# Tuning a minibinder against the FMN reductase RutF

The target is FMN reductase (NADH) RutF.

Target sequence: MTLATPPATPVSGVEKPLFRDAMARLGAAVNIITTDGPAGRAGFTASAVCSVTDTPPTLLVCLNRSASVYDIFLENRQLCVNTLAAGHEALSTLFGGKTPMDQRFAAASWSTLATGSPILSDALASFDCVVTQVMSVGTHDILICEAQALVFNDSSHGLIWFDRSYHPLTQRSF

Starting minibinder sequence: QELPDELPAQKRDLDTGESTTYIAYLVERREEGDETIYIYSAYTKDGELKPVLRIVRRRSAYGIEVYRISRLD

Nothing here comes from measurement: all structures and outcomes are computed predictions.

## A binder loop and the first strand

Q: Does p.Tyr62His affect how the binder binds RutF?

A: It seems to: predicted binding weakens. Tyr62, in a binder loop, rests against target Thr55 and hydrogen-bonds to it. The shorter histidine may not reach as well, but the variant cannot be placed reliably on the target, so the cause is uncertain.

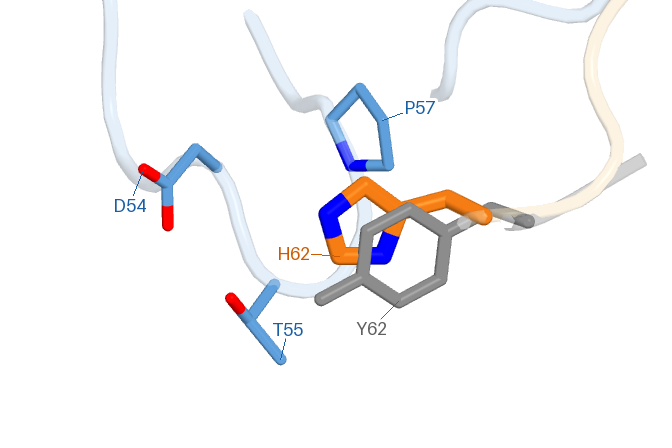
Binder p.Tyr62His beside target Asp54, Thr55 and Pro57, with the old side chain gray, the new one orange and target residues blue. Throughout, dashed lines are the polar contacts of just the one model drawn; the text counts only contacts that most of the models share.

Q: What's the verdict on p.Arg12Lys?

A: Unfavourable, with much weaker predicted binding. On the binder's first strand, Arg12 lies against target Gly87 and His88 and forms a salt bridge with target Asp122. Lysine keeps the charge yet yields no dependable bound model, suggesting that arginine's reach and broad, flat tip matter.

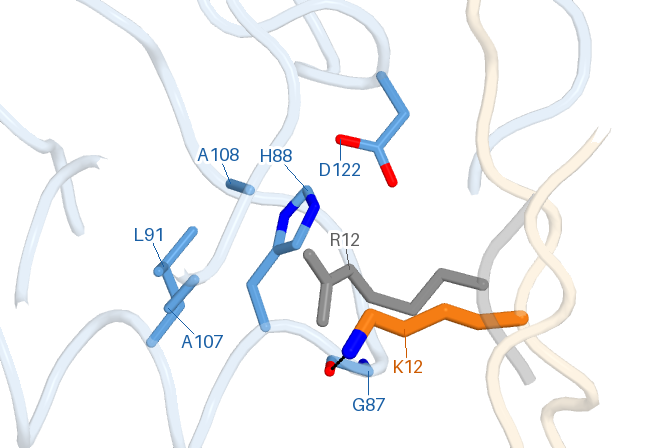
Binder p.Arg12Lys near target Gly87, His88 and Asp122.

## The paired strands

Q: With p.Tyr67Phe, is binding tightened or loosened?

A: Loosened, by the look of the prediction. Tyr67 belongs to the binder's fifth strand, which pairs with a target strand. Either ring contacts target Leu113 and Val151, and the backbone hydrogen bonds to target Leu150 and Phe152 persist. These contacts don't explain why losing the hydroxyl hurts.

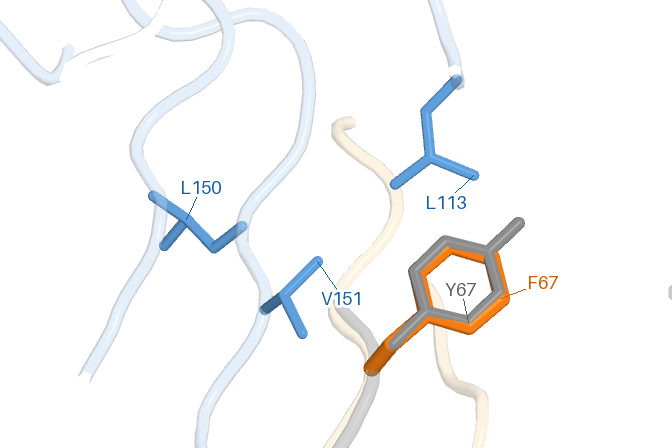
Binder p.Tyr67Phe with target Leu113, Leu150 and Val151.

Q: What does p.Ile69Lys do to binding?

A: It strengthens predicted binding, and this variant becomes the parent sequence, the base for further substitutions and comparisons. Binder Ile69 touches target Val151 and Asn153. Lysine keeps the Val151 contact and the backbone bonds to target Phe152 and Asp154, while its amine hydrogen-bonds to the backbone of target Ser121. That bond plausibly outweighs the lost Asn153 contact, along with the packing of binder Arg68 and the hydrogen bond of binder Ser70, both lost at target Asp154.

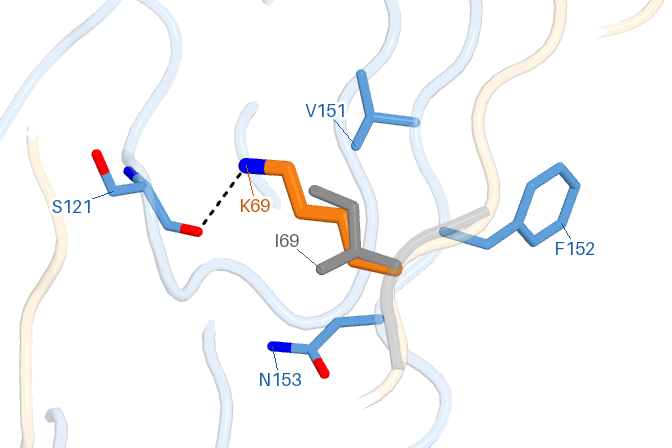
Binder p.Ile69Lys among target Ser121, Val151, Phe152 and Asn153.

## Around target Ser109

Q: Does p.Gln10Glu make a difference to binding?

A: It doesn't appear to in the model, so the parent sequence keeps Gln10. Both residues touch target Ala108 and Ser109 and bond to the latter's backbone. Glutamate adds a hydrogen bond to that serine's side chain, but replaces packing against target Asp122 with a close approach of like charges. The effects may cancel.

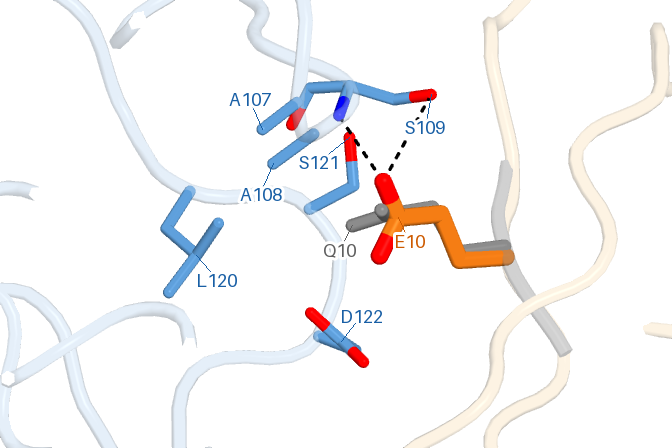
Binder p.Gln10Glu near target Ala108, Ser109 and Asp122.

Q: What's the verdict on p.Ala9Ser?

A: Neutral. Predicted binding is essentially unchanged, and the variant is set aside. Binder Ala9 only grazes target Ser109, whereas serine hydrogen-bonds to it through the binder's backbone. Meanwhile, binder Pro8 loses its backbone bond to target Ser121, perhaps making this an even trade.

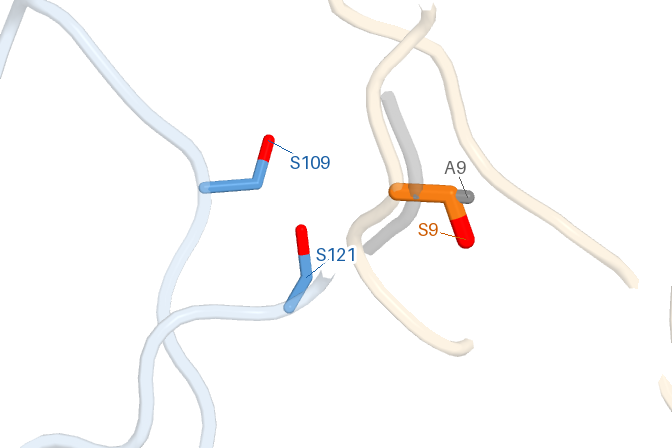
Binder p.Ala9Ser with target Ser109 and Ser121.

## Around target Gly87

Q: Does p.Gly17Pro tighten or loosen binding?

A: It loosens it, going by the model. Gly17, on the binder's second strand, just brushes target Gly87, while proline settles against target Ala90. Proline also restricts the backbone and lacks an amide hydrogen, which in a strand may cost more than the new contact earns.

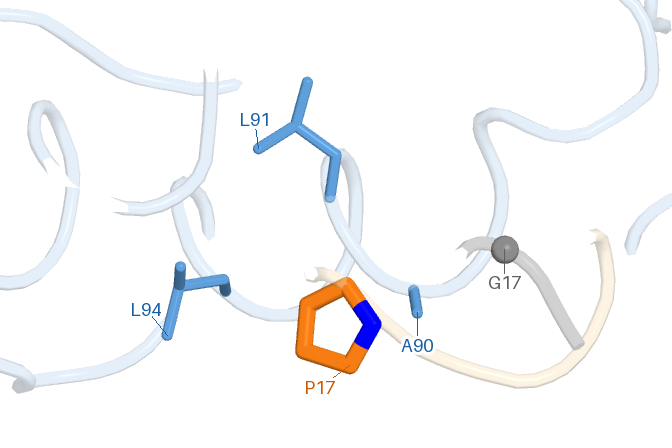
Binder p.Gly17Pro near target Ala90, Leu91 and Leu94, with the old binder overlaid on the new pose.

Q: What does p.Leu14Pro do to binding?

A: It strengthens modelled binding and joins Lys69 in the parent sequence. In this binder loop, leucine and proline both contact target Ala86, but proline comes with a new backbone-to-backbone hydrogen bond to target Gly87. Its ring may hold the loop in a shape that presents the carbonyl for that bond.

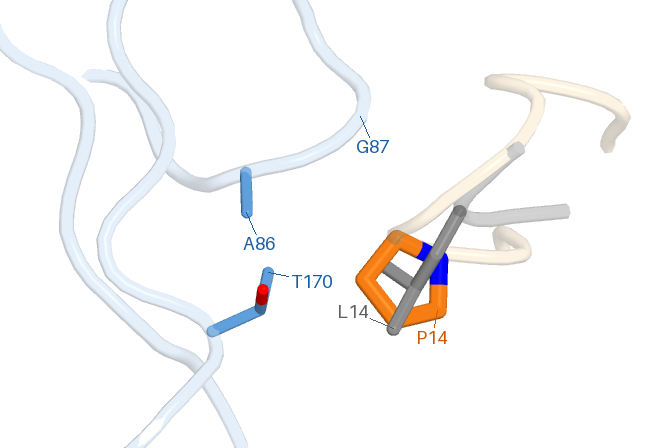
Binder p.Leu14Pro beside target Ala86, Gly87 and Thr170.

## Along the fifth strand toward target Ser155

Q: With Lys69 and Pro14 in the binder, does p.Tyr67Phe affect binding?

A: It seems to: computed binding weakens again. Phenylalanine preserves the packing against target Leu113 and Val151 and the strand pairing. Elsewhere, a backbone bond that binder Ala9 makes to target Ser109 in the current parent sequence disappears, though its link to the missing hydroxyl is unclear.

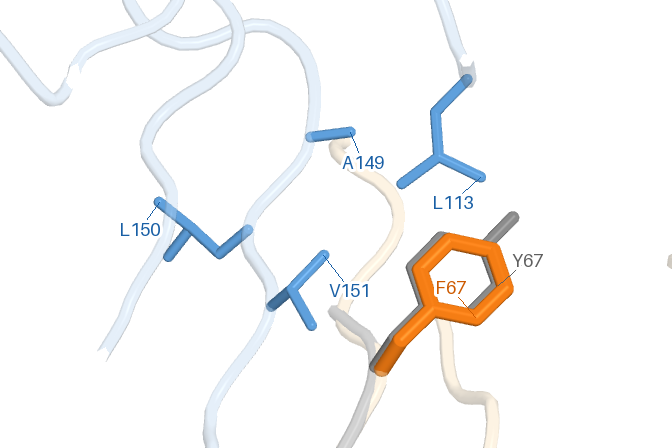
Binder p.Tyr67Phe alongside target Leu113, Ala149, Leu150 and Val151.

Q: What's the verdict on p.Arg71Lys?

A: Unfavourable, with far weaker binding expected. Binder Arg71 leans on target Ser155 and bonds to it through its own backbone, while lysine finds no lasting contact. Binder Ala9 and Gln10 also lose hydrogen bonds to target Ser109, and binder Pro14 leaves target Ala86. Positive charge alone seems insufficient here.

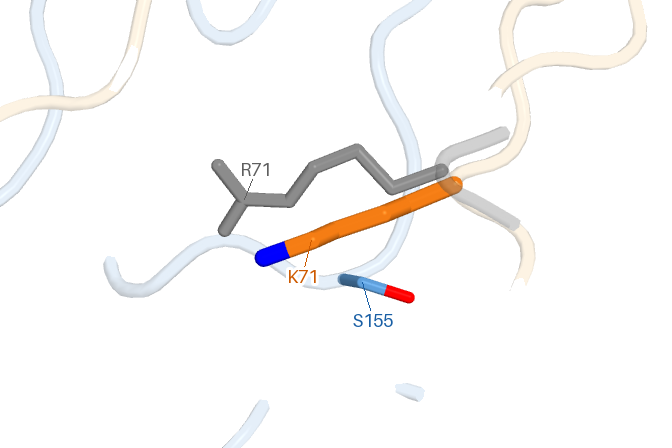
Binder p.Arg71Lys with target Ser155.

Q: With p.Arg71Tyr, is binding tightened or loosened?

A: Seemingly neither, as predicted binding stays level, and the parent sequence retains Arg71. Tyrosine keeps both interactions with target Ser155, touches target Asn153 and hydrogen-bonds to the backbone of target Ser121. The loss of binder Ala9's bond to target Ser109 may offset those gains.

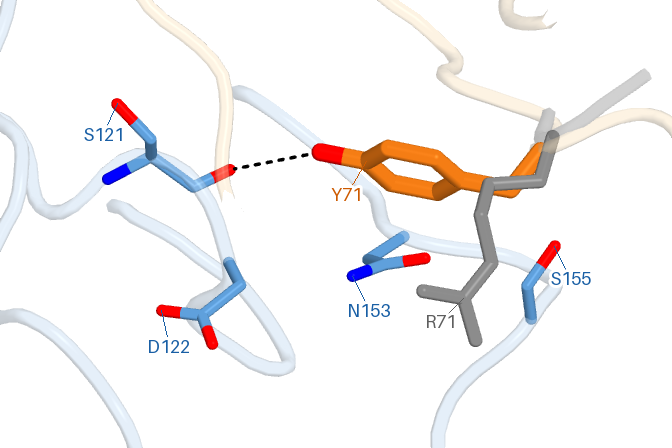
Binder p.Arg71Tyr near target Ser121, Asn153 and Ser155.

## Between target Ser109 and Ser121

Q: What does p.Ala9Ser do to binding now that the binder carries Pro14?

A: It strengthens predicted binding and is carried forward. Alanine and serine make the same backbone bond to target Ser109, so the benefit probably comes from next door: binder Gln10 gains hydrogen bonds to target Ser121 and Asp122, although binder Pro8 loses its bond to that Ser121. A substitution that is neutral in one parent sequence can help in another.

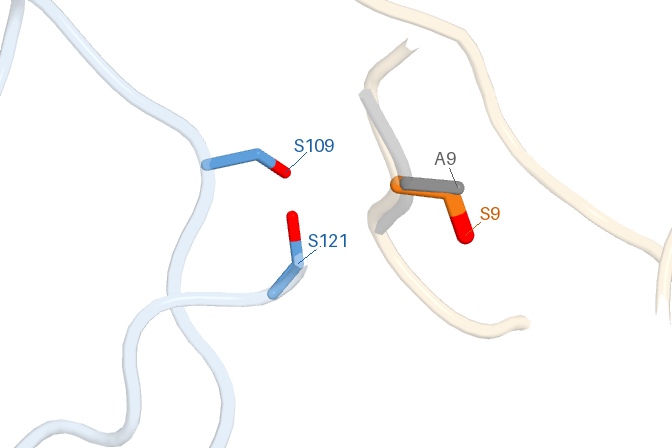
Binder p.Ala9Ser beside target Ser109 and Ser121.

## The fifth strand near target Gln148

Q: Does p.Ile64Val change how well the binder binds?

A: It doesn't appear to in the prediction, so binder Ile64 stays. Isoleucine contacts target Gln148 and Leu150, and the smaller valine contacts target Pro57, Ala149 and Leu150. Binder Glu65 gains a backbone bond with target Gln148 as binder Tyr62 loses its hydrogen bond to target Thr55. Both branched side chains suit strands, which may explain the tolerance.

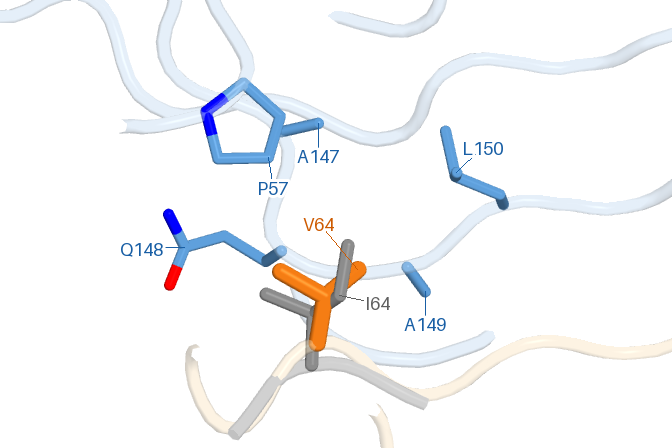
Binder p.Ile64Val among target Pro57, Gln148, Ala149 and Leu150.

## Between target His88 and Asp122

Q: What's the verdict on p.Arg12Lys in the current parent sequence?

A: Unfavourable again, with a large drop in predicted binding. Binder Arg12 now hydrogen-bonds to target His88 in addition to its packing and its salt bridge with target Asp122. Lysine engages only target Gly87, touching it and bonding to its backbone. Binder Gln10 also loses its hold on target Ser109 and Ser121, so arginine may steady the surrounding strand.

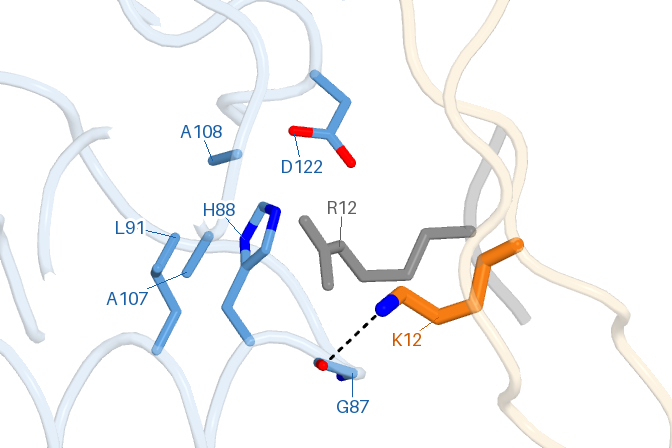
Binder p.Arg12Lys with target Gly87, His88 and Asp122.

Q: With p.Arg12Glu, is binding tightened or loosened?

A: Greatly loosened, by the look of the model. Glutamate replaces none of arginine's interactions with a stable contact, and binder Gln10 comes away from target Ser121 and Asp122. Reversing the charge probably turns attraction to that aspartate into repulsion.

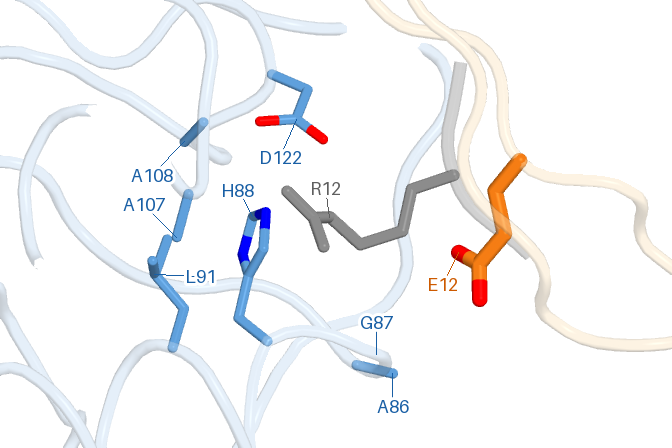
Binder p.Arg12Glu near target Gly87, His88 and Asp122.

## The strand pairing around target Phe152

Q: What does p.Arg68Trp do to binding?

A: It weakens computed binding. Binder Arg68 stretches across target Phe152 and Asp154, forming a salt bridge with the latter. Tryptophan retains only the Phe152 contact, and its large aromatic surface apparently cannot make up for the missing charge pair.

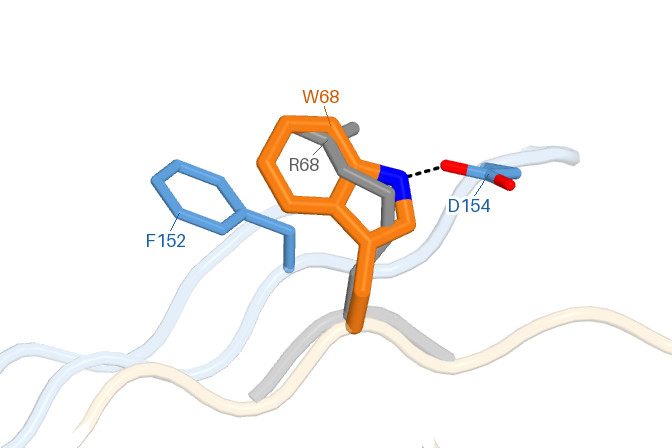
Binder p.Arg68Trp beside target Phe152 and Asp154.

Q: Does p.Lys69Leu affect binding?

A: It seems to: predicted binding weakens sharply. Binder Lys69 lies along target Val151 and bonds to the backbone of target Ser121, a bond leucine's side chain cannot make. This fits lysine's earlier advantage over isoleucine, although no trustworthy bound arrangement emerges for the leucine variant to confirm it.

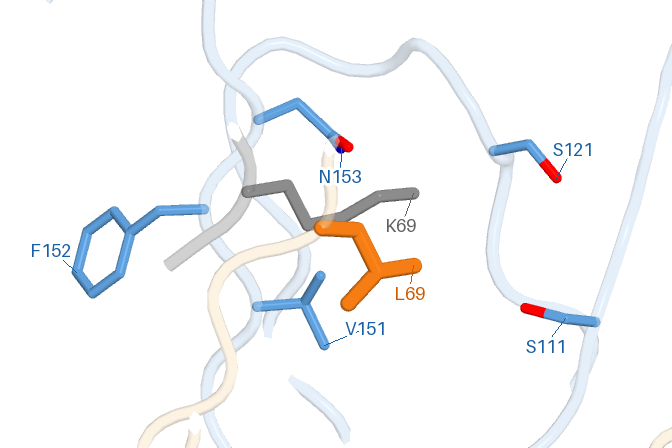
Binder p.Lys69Leu among target Ser121, Val151, Phe152 and Asn153.

Q: What's the verdict on p.Val66Phe?

A: Unfavourable, with weaker modelled binding. Binder Val66 already contacts target Leu150 and Phe152, and phenylalanine finds no additional partner. Binder Tyr62 loses its hydrogen bond to target Thr55, hinting that the extra bulk shifts the nearby loop.

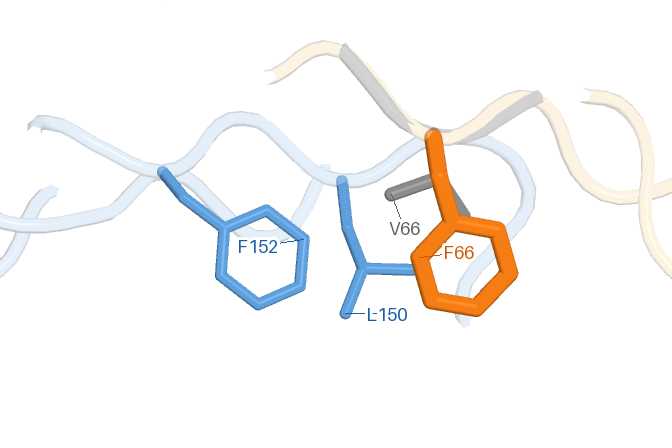
Binder p.Val66Phe with target Leu150 and Phe152.

## What RutF wants at the interface

The best design overall is p.Ala9Ser/p.Leu14Pro/p.Ile69Lys. It is predicted to bind far better than the starting minibinder, and its interface is modelled with confidence.

Final sequence: QELPDELPSQKRDPDTGESTTYIAYLVERREEGDETIYIYSAYTKDGELKPVLRIVRRRSAYGIEVYRKSRLD

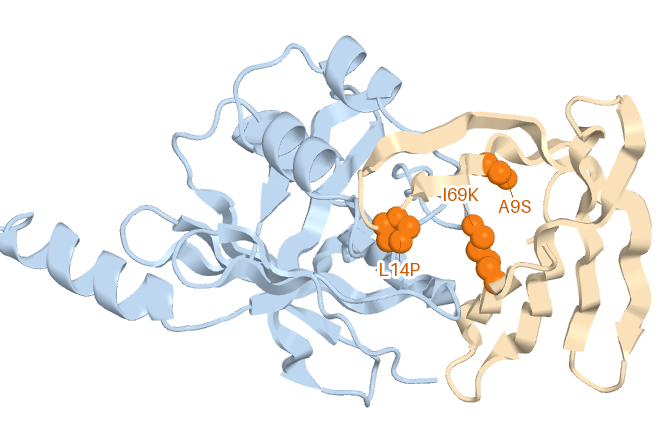
The whole final complex, with RutF pale blue, the binder pale orange and the side chains of p.Ala9Ser/p.Leu14Pro/p.Ile69Lys as orange spheres.

The predictions favour a binder strand whose backbone, at positions 65, 67 and 69, pairs with target Leu150, Phe152 and Asp154. Along that binder strand they prefer isoleucine or valine at 64, valine over phenylalanine at 66, and tyrosine over phenylalanine at 67. Long polar side chains follow: binder Arg68 for a salt bridge with target Asp154, and binder Lys69 to reach the backbone of target Ser121. Binder position 71 accepts arginine or tyrosine, although it is not among the final model's main contacts.

A second patch centres on binder Arg12, which spans target Gly87, His88 and Asp122. Around it, the models favour binder Ser9, a hydrogen-bonding glutamine or glutamate at 10, and proline in the loop at 14. Across the interface, binder Tyr62 is preferred to histidine beside target Thr55.

The largest predicted penalties come from lysine or glutamate at binder position 12, leucine at 69 and lysine at 71, so even a swap that preserves charge deserves caution. The predictions also argue against tryptophan at 68 and against proline within the binder's strand at 17.